# Substitutions in a minibinder against an actinomycete SGNH hydrolase-type esterase

An arginine on a target loop, flanked by a second arginine and a serine, was the most distinctive residue of this binding site. The target was an SGNH hydrolase-type esterase domain-containing protein from Actinomycetes, and the binder was a 79-residue minibinder. All structures and binding effects here were computed, not measured, and may be mistaken.

Target sequence: MTSRACTFTEETDPLCLAAVEAAGMLFDAPWLRYAVIGDSLSAGTGDRSAGYGSGGWSERMGDILRQVRPDLGYLNTAVVGATTRDTLGQQMDRVREFVPDLLHLPCGANDLLRRSPDFDEIERDMRAMYDQAAATGAQLTTFTLGRAYVVPVFPDWTERVVTLNDITRRLARAYGAVVVDMWDHPVNARQNLLSADGIHFTTSGQAVMATAMVRALAAVLARRTP

Starting binder: MSFGQEEFEFLDEFYDALEAEGYEESDYEVDFNPEIWTDPDGTDHAIYRVRDIDGVDIFLTVSRDPEGNITKKLRRERN

Co-folded model of the target and the binder:
């Protein structure tokens, strides 16, 4: 039986901002060229939730930033299934040609899908990605993986995500990237969070991710203009 | 992530099939965007693209029939 616990729409959801409110929080943001690289999480893959608009978090961010700067350039090179190494090898040339001033990086979700992930190798790949991203001069952003991301075929899955999130947090700190930490975010407990595939967030979760990113970027702006 | 929860069994079967072909995990990279479909008789299929250390594309199809029997089919292509 479907629960009656879904009481929010995007407009009433306390974890969401309307686009006009989000753009207001980013008033006078300097970013004119927004690039997003990575995998399905960067692409915003997922089903639409009843009561929530279409579009993933990254497209929502593009729309919000364009309300602040109507001439915003937006590039999303994300490829479903991409590892960090795939992102490095297949997406960074387009990024360099685009010349971003705001650049979102993936958090390595697909790197965990090996029987025996080599976390030293994963960290080296992620560091190489951060090096190339930092060389653009852009403000960097990323997410950690939330508790709702579960792959049961691997019995050590929670430990893998915790380890990867620690790598992400360390690299983000070292390179000055904004990190939106999803591990314990309230979104993880939503009834309507997961798509039919049981993995990707629906637009209910995507709207929350976009709001969290807006709030994190607003905090960056507040520090730049005290 | 390209997989749903129901496809997780294919990951385990996929790695079993590569091991049976003599591959170690360091010998290949995996494209985690499989094509997945179900035949009219109820057999599920997942096809994965793998690139071995020599740059050869390998297409590994893992299939599960309605009785739960697993088969694999491997096809190599020159890039």
């Amino acid at each position: 039986m479907t629960s009656r616990a879904c009481t929010f729409t995007e407009e009433t959801d306390p974890l969401c901002l309307a686009a006009v409110e989000a753009a207001g929080m980013l008033f006078d943001a300097p970013w004119l060229r927004y690039a997003v690289i990575g995998d399905s999480l960067s692409a915003g893959t997922g089903d639409r939730s009843a009561g929530y608009g279409s579009g993933g978090w990254s497209e929502r961010m593009g729309d919000i930033l364009r309300q602040v700067r109507p001439d915003l350039g937006y590039l999303n090179t994300a490829v479903v299934g991409a590892t960090t190494r795939d992102t490095l090898g297949q997406q960074m040339d387009r990024v360099r040609e685009f010349v971003p001033d705001l650049l979102h990086l993936p958090c390595g979700a697909n790197d965990l899908l090996r029987r025996s992930p080599d976390f030293d190798e994963i960290e080296r790949d992620m560091r190489a990605m951060y090096d190339q991203a930092a060389a653009t001069g852009a403000q960097l952003t990323t997410f950690t993986l939330g508790r709702a991301y579960v792959v049961p075929v691997f019995p050590d899955w929670t430990e893998r995500v915790v380890t990867l999130n620690d790598i992400t947090r360390r690299l983000a700190r070292a390179y000055g990237a904004v990190v939106v930490d999803m591990w314990d975010h309230p979104v993880n407990a939503r009834q309507n969070l997961l798509s039919a595939d049981g993995i990707h967030f629906t637009t209910s979760g995507q709207a929350v991710m976009a709001t969290a990113m807006v709030r994190a970027l607003a905090a960056v702006l507040a520090r730049r203009t005290p | 992530m390209s997989f749903g929860q129901e496809e997780f069994e294919f990951l385990d079967e996929f790695y079993d099939a590569l091991e049976a072909e003599g591959y170690e995990e360091s010998d290949y990279e995996v494209d985690f965007n499989p094509e997945i479909w179900t035949d009219p008789d109820g057999t599920d299929h997942a096809i994965y693209r793998v690139r071995d250390i020599d740059g050869v594309d390998i297409f590994l199809t893992v299939s599960r029939d309605p009785e739960g029997n697993i088969t694999k089919k491997l096809r190599r292509e020159r890039n």

That arginine was the target's Arg115, which formed salt bridges with Asp12, Asp16 and Glu19 on the binder's first helix. The binder's Tyr15 and Glu25 met the same loop. Its N-terminal loop lay against the target's Val151 and Asp197 to Ile199, while its Glu29, Phe32 and Asn33 faced the region from Val80 to Asp86.

## 1. Leucine in place of Phe8

With leucine engineered into the binder in place of Phe8, the target was predicted to find it an essentially unchanged partner. The phenylalanine, in the N-terminal loop, had packed against the target's Val151 and Ile199. Leucine kept both and also reached Leu113, suggesting that this hydrophobic patch did not require an aromatic ring. The starting binder remained the best design so far.

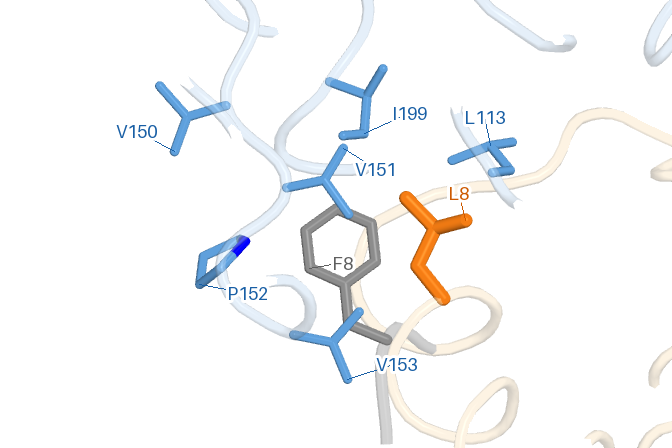
Leucine (orange) in place of the binder's Phe8 (gray), with target residues in blue, including Leu113, Val151 and Ile199. Here and below, any dashes link polar atoms that lie close in one sampled model; the discussion ignores those that don't recur across predictions.

## 2. Arginine in place of Glu25

With arginine in place of Glu25, the binder's predicted hold on the target loosened greatly. This loop glutamate had formed a salt bridge with the target's Arg114, hydrogen-bonded through its own backbone to that residue, and hydrogen-bonded to the backbone of Arg115 and Ser116. The variant had no reliable bound structure. Losing the carboxylate was a likely cause, perhaps compounded by placing a positive charge beside the target's arginines.

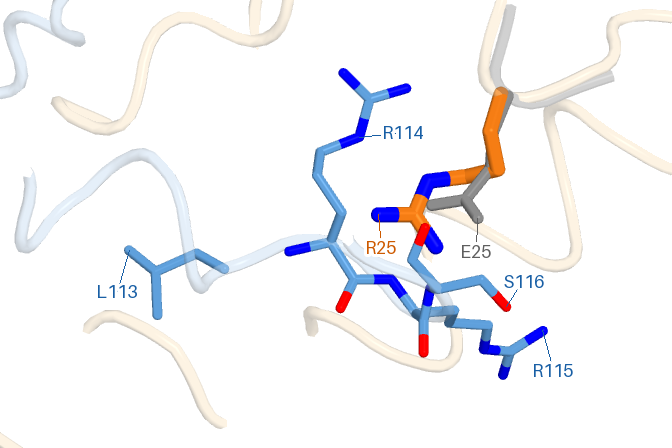
Arginine in place of Glu25, overlaid on the earlier pose near the target's Arg114, Arg115 and Ser116.

## 3. Methionine in place of Glu25

Methionine in place of the binder's Glu25 sent predicted binding far below the best design so far. Methionine has a similar reach but cannot form the salt bridge to the target's Arg114 and is a poor hydrogen-bond acceptor. The binder could not be placed with confidence, so charge repulsion was probably not the whole explanation for the arginine result.

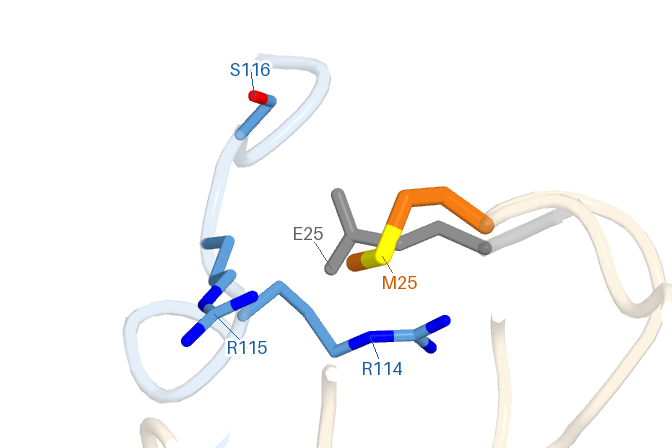
Methionine in place of Glu25, overlaid on the earlier pose beside the target's Arg114 to Ser116.

## 4. Aspartate in place of Glu29

The binder was modified with aspartate in place of Glu29, and its predicted affinity held about steady. On the first strand, the glutamate had paired with the target's Arg85 while lying near the like-charged Asp86. The shorter aspartate kept the salt bridge and avoided Asp86, but without a clear benefit, and it was not carried forward.

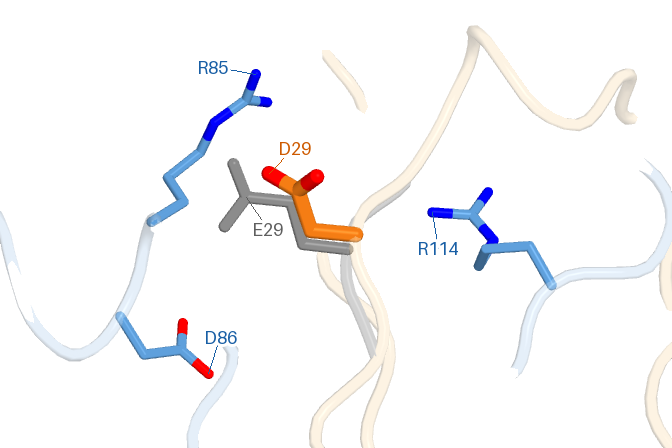
Aspartate in place of Glu29, with the target's Arg85, Asp86 and Arg114.

## 5. Arginine in place of Glu29

Given arginine in place of Glu29, the binder was predicted to be a looser partner for the target. The salt bridge gave way to a glancing contact with the target's Arg85, and the binder's Phe32 lost its packing against Gly81. Repulsion between the arginines may have disturbed this part of the interface.

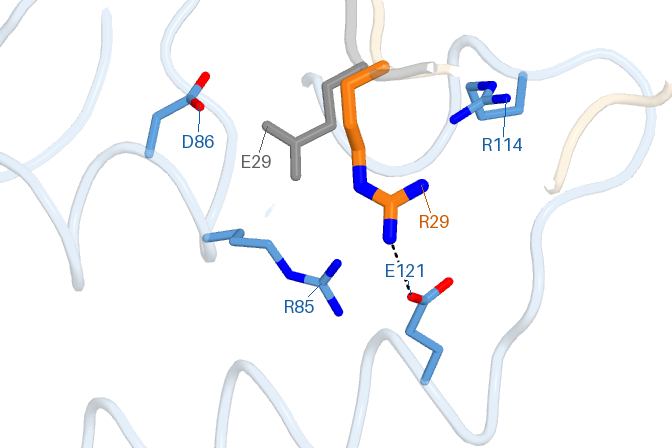
Arginine in place of Glu29, near the target's Arg85, Asp86, Arg114 and Glu121.

## 6. Tryptophan in place of Tyr15

With tryptophan in place of Tyr15, the modelled hold on the target loosened sharply. From the first helix, tyrosine had packed against the target's Arg114 and Arg115 and hydrogen-bonded to the backbone of Leu113. No dependable pose emerged for the variant. Tryptophan is aromatic too, but bulkier and without the hydroxyl, so it probably could not reproduce that fit.

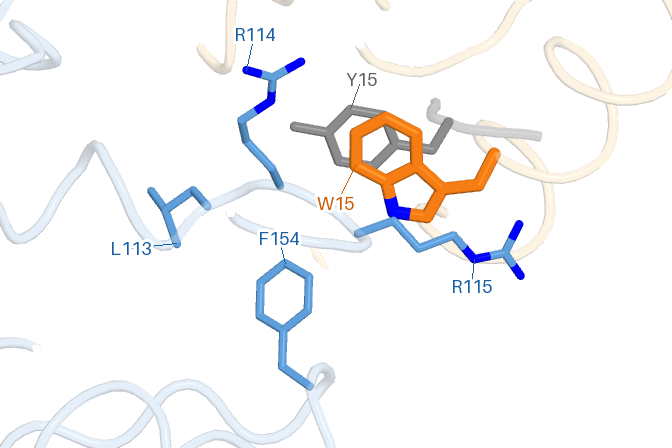
Tryptophan in place of Tyr15, with the target's Leu113, Arg114, Arg115 and Phe154.

## 7. Aspartate in place of Phe8, glutamine in place of Tyr15 and Glu25

Aspartate in place of Phe8, with glutamine in place of both Tyr15 and Glu25, left predicted binding far below the best design so far. The substitutions put a charge where the binder had met the target's hydrophobic Val151 and Ile199, removed the ring against Arg114 and Arg115, and neutralized the partner of Arg114. The binding arrangement became uncertain, and any of the three could have contributed.

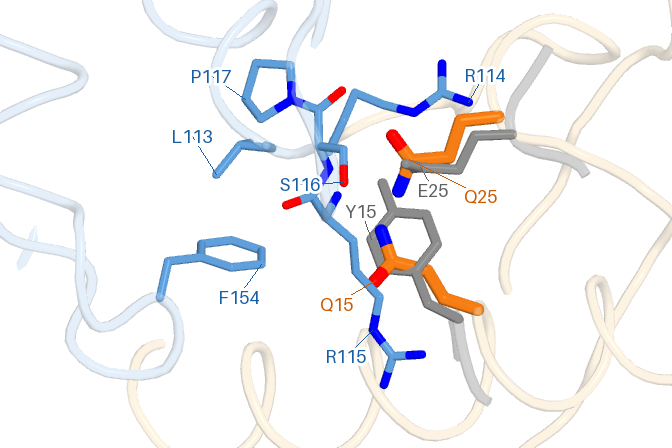
Glutamine in place of Tyr15 and Glu25, overlaid on the earlier pose near the target's Leu113 to Pro117 and Phe154.

## 8. Valine in place of Gln5, tryptophan in place of Tyr15 and Asn33

The binder took valine in place of Gln5 and tryptophan in place of both Tyr15 and Asn33, and its computed affinity fell steeply. Gln5 had hydrogen-bonded to the target's backbone at Val150, Asp197 and Gly198, while Asn33 had rested on Val80. The variant found no convincing position. Tryptophan at position 15 had done as much alone, so little could be learned about the other substitutions.

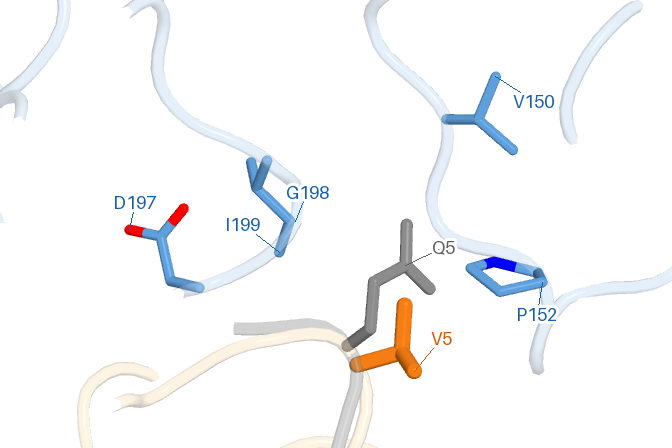
Valine in place of Gln5, near the target's Val150, Pro152 and Asp197 to Ile199.

## 9. Lysine in place of Asp12, glutamate in place of Asp16 and Asp31

With lysine engineered in place of Asp12 and glutamate in place of both Asp16 and Asp31, the target was expected to find the binder a looser partner. Both helix positions lost their salt bridges to the target's Arg115: Lys12 merely grazed Val153, and Glu16 only brushed the arginine. Position 31 lost a faint contact with Val80. Weaker pairing with Arg115 was a plausible cause, though no substitution was isolated.

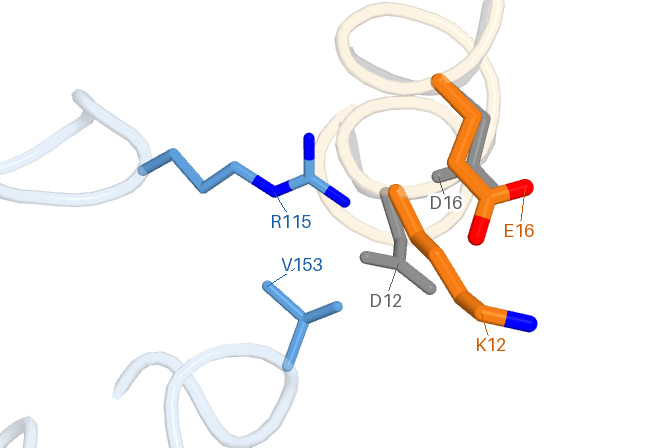
Lysine in place of Asp12 and glutamate in place of Asp16, with the target's Arg115 and Val153.

## 10. Aspartate in place of Tyr28, serine in place of Glu29, tyrosine in place of Arg51

With aspartate in place of Tyr28, serine in place of Glu29 and tyrosine in place of Arg51, the predicted hold loosened greatly. Tyr28 had only skimmed the target's Arg114, Glu29 had paired with Arg85, and Arg51 had made no lasting target contact. No trustworthy complex resulted, which these modest contacts did not readily explain. All three positions lay on strands, so the binder's own fold may have suffered.

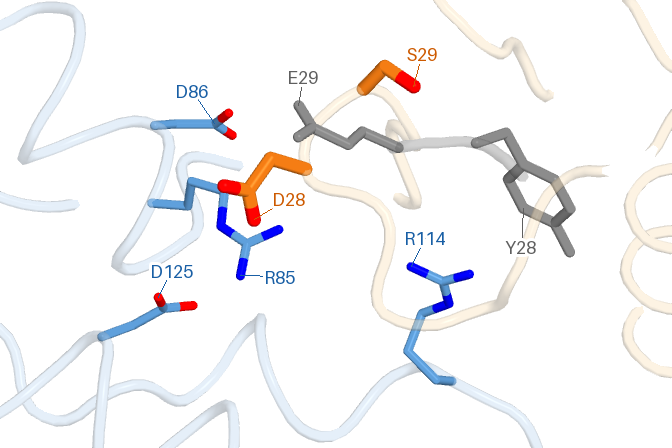
Aspartate in place of Tyr28 and serine in place of Glu29, overlaid on the earlier pose near the target's Arg85, Asp86, Arg114 and Asp125.

## 11. Valine in place of Glu25

Valine in place of the binder's Glu25 brought predicted binding far down against the best design so far. Short, branched and nonpolar, its side chain offered neither a charge for the target's Arg114 nor an acceptor for the backbone of Arg115 and Ser116. The pose was again unresolved, consistent with a need for the carboxylate.

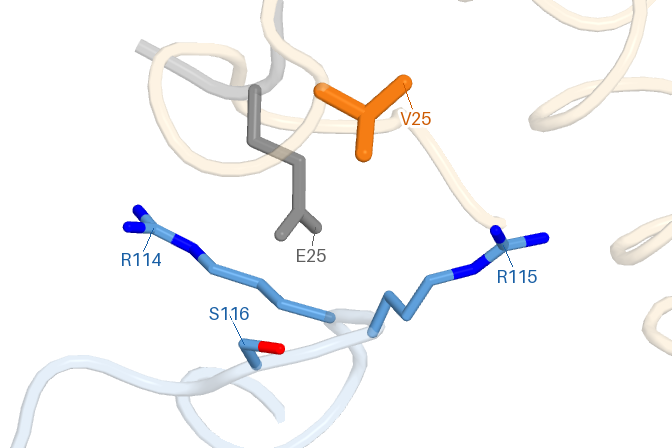
Valine in place of Glu25, beside the target's Arg114, Arg115 and Ser116.

## 12. Leucine in place of Tyr15

The binder was altered with leucine in place of Tyr15, and its expected affinity dropped sharply. Leucine lacked both the flat ring that had lain against the target's arginines and a hydroxyl for the Leu113 backbone. The variant had no credible placement, suggesting that hydrophobic bulk alone was insufficient.

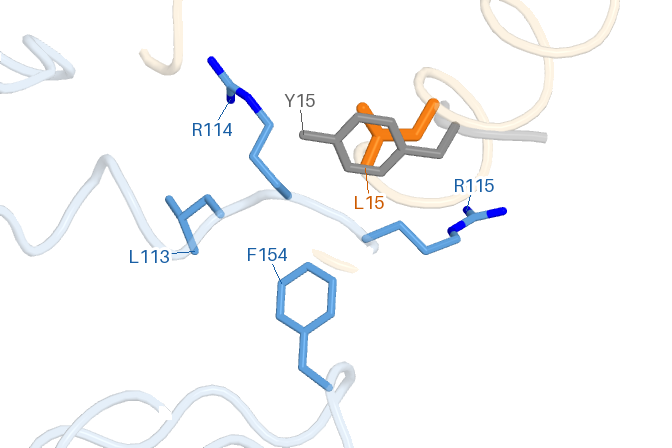
Leucine in place of Tyr15, with the target's Leu113 to Arg115 and Phe154.

## 13. Glutamine in place of Glu29

Given glutamine in place of Glu29, the binder was predicted to be much the same partner for the target. The neutral amide gave up the salt bridge and only lightly touched the target's Thr83 and Arg85. That bridge therefore seemed dispensable, and the earlier cost of arginine more likely came from its charge or size. The starting binder was still the best design so far.

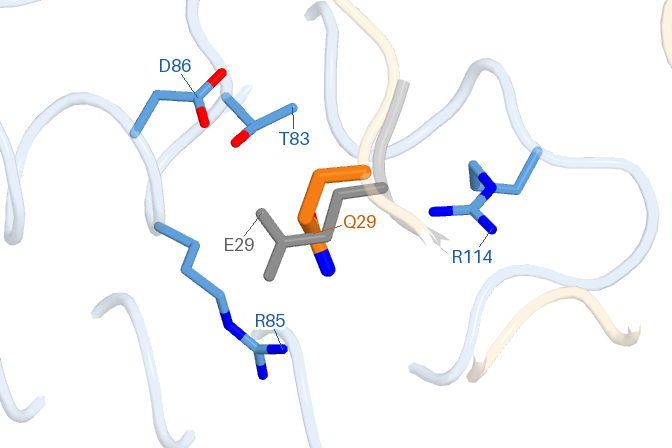
Glutamine in place of Glu29, near the target's Thr83, Arg85, Asp86 and Arg114.

## 14. Methionine in place of Gln5, valine in place of Glu25, glutamate in place of Asp31

With methionine in place of Gln5, valine in place of Glu25 and glutamate in place of Asp31, the computed hold weakened severely. The substitutions removed the binder's amide near the target's Gly198 and its carboxylate at Arg114, and lengthened a side chain near Val80. No bound structure could be trusted. Valine at position 25 had been enough for that alone, masking the other effects.

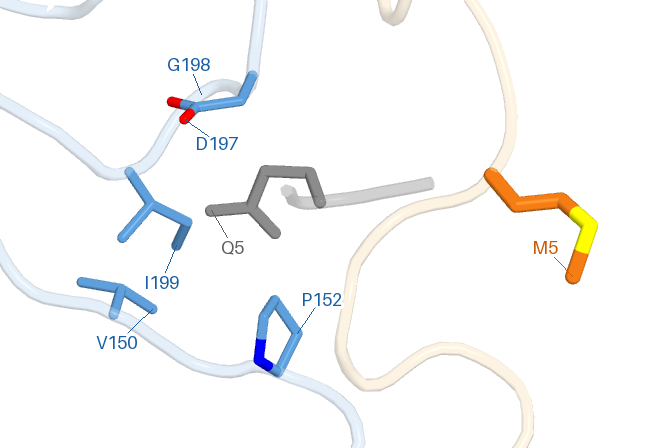
Methionine in place of Gln5, overlaid on the earlier pose near the target's Val150, Pro152 and Asp197 to Ile199.

## 15. Threonine in place of Phe3, serine in place of Asp12, glutamate in place of Asn33

Threonine in place of Phe3, serine in place of Asp12 and glutamate in place of Asn33 lowered predicted binding against the best design so far. Thr3 packed more fully on the target's Asp197. Ser12 kept the contact with Val153 but lost the salt bridge and hydrogen bond to Arg115, and Glu33 only grazed Val80 and Gly81. The binder's Glu29 also parted from Arg85, and its Phe32 from Gly81. As in trial 9, losing Asp12 accompanied a decline, but the cause was not isolated.

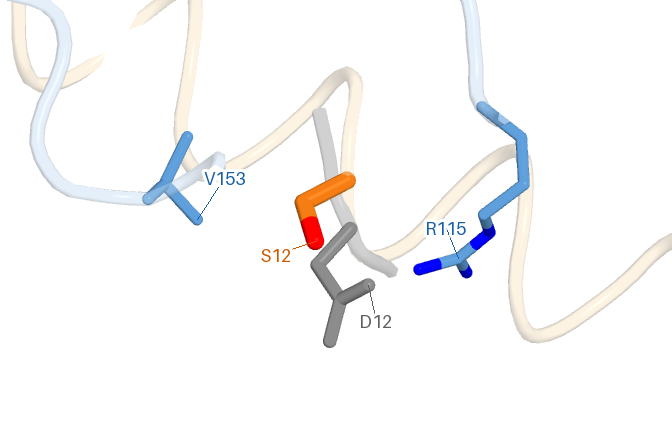
Serine in place of Asp12, with the target's Arg115 and Val153.

## 16. Serine in place of Tyr15

The binder received serine in place of Tyr15, and its modelled affinity fell a long way. Serine retained a hydroxyl but was probably too short to reach the target's Leu113 backbone or cover Arg114 and Arg115. Its pose could not be established. Together with tryptophan and leucine, this suggested that ring, hydroxyl and reach worked as a unit.

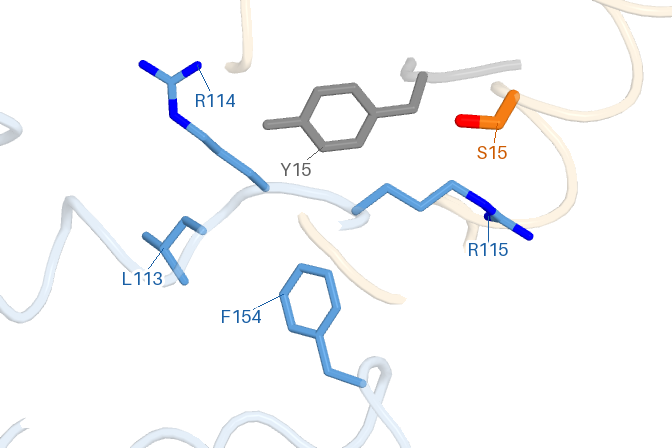
Serine in place of Tyr15, near the target's Leu113, Arg114, Arg115 and Phe154.

## 17. Alanine in place of Gln5

With alanine engineered in place of Gln5, the target was predicted to find the binder a tighter partner. Glutamine's hydrogen bonds to the target's Val150, Asp197 and Gly198 disappeared, along with its packing on Gly198 and Ile199, and alanine made no persistent contact. The binder's Glu7 now lay near the like-charged Asp197, hydrogen-bonding to it backbone to backbone and packing against it and Ile199. The contacts did not clearly explain the gain, though the loop may have settled more comfortably. This variant became the best design so far.

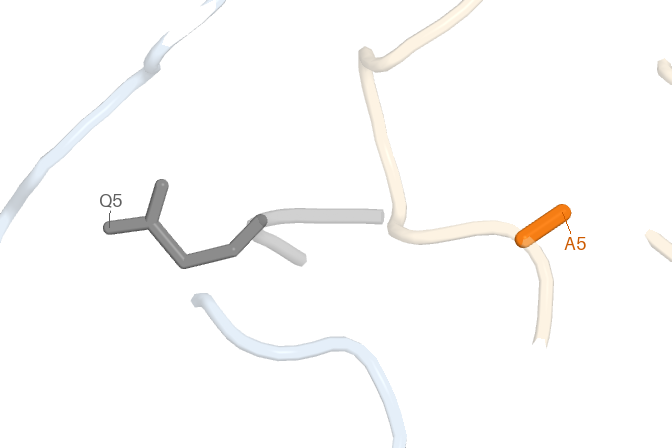
Alanine in place of Gln5, with the old binder overlaid on the new pose and no target residue close enough to be drawn.

## 18. Leucine in place of Phe3, glutamine in place of Ala5, proline in place of Glu7

With leucine in place of Phe3, glutamine in place of Ala5 and proline in place of Glu7, the predicted hold tightened beyond that of the alanine variant. Positions 3 and 5 had no stable target contact before or after, so the restored glutamine did not recover its original bonds. Pro7 kept the packing on the target's Ile199 but left Asp197, giving up both the backbone hydrogen bond and the like-charge encounter. The binder's Glu6 gained contact with Pro152, while its Phe8 lost Ile199 and its Leu11 lost Val153. Charge relief and a stiffer loop may have helped, but proline was not tested alone. All three substitutions were kept.

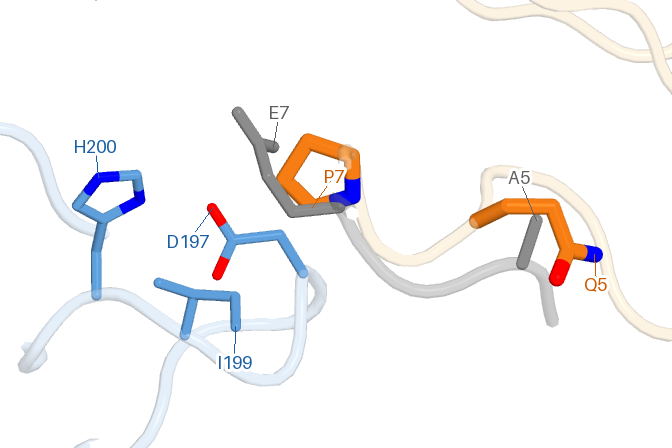
Proline in place of Glu7 and glutamine in place of Ala5, with the target's Asp197, Ile199 and His200.

## The final design

The design from trial 18 was the overall best, with a confidently modelled interface and far better predicted binding than the start. Because position 5 had returned to glutamine, it differed from the start only at Leu3 and Pro7.

Final binder: MSLGQEPFEFLDEFYDALEAEGYEESDYEVDFNPEIWTDPDGTDHAIYRVRDIDGVDIFLTVSRDPEGNITKKLRRERN

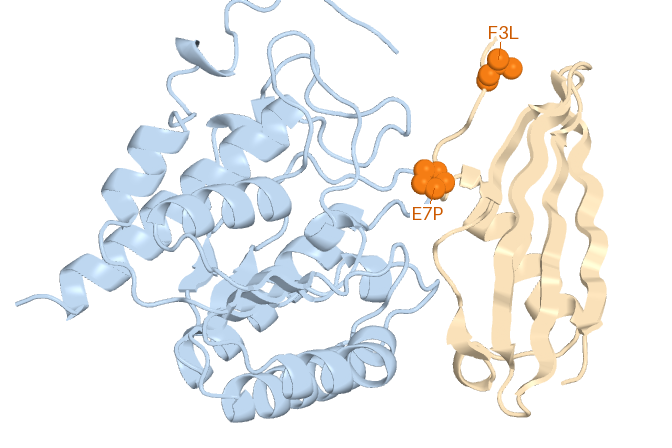
The whole final complex, with the target pale blue, the binder pale orange and the side chains that differ from the start as orange spheres.

## What this target wanted from a binder

Above all, the predictions favored keeping the binder's Tyr15 and Glu25 against the target's loop from Leu113 to Ser116. Position 15 appeared to need a ring with a well-placed hydroxyl, and position 25 a carboxylate; every replacement tested alone at either was heavily penalized. The predictions also favored aspartates at binder positions 12 and 16 for the target's Arg115, although that evidence came only from combined substitutions.

Hydrophobic packing surrounded this polar center. Binder position 8 accepted phenylalanine or leucine against the target's Val151. The binder's Leu11 met Leu113 and Phe154, and its Phe32 covered Gly81, Thr83, Asn110 and Leu113, though neither was varied. Position 29 tolerated an acid or a neutral amide facing the target's Arg85.

The predicted gains came from the binder's N-terminal loop, where the original Gln5 hydrogen bonds were expendable and the best design placed Pro7 against the target's Ile199. The predictions argued against positive charges facing the target's Arg85, Arg114 or Arg115 and, more tentatively, against an acidic side chain beside its Asp197.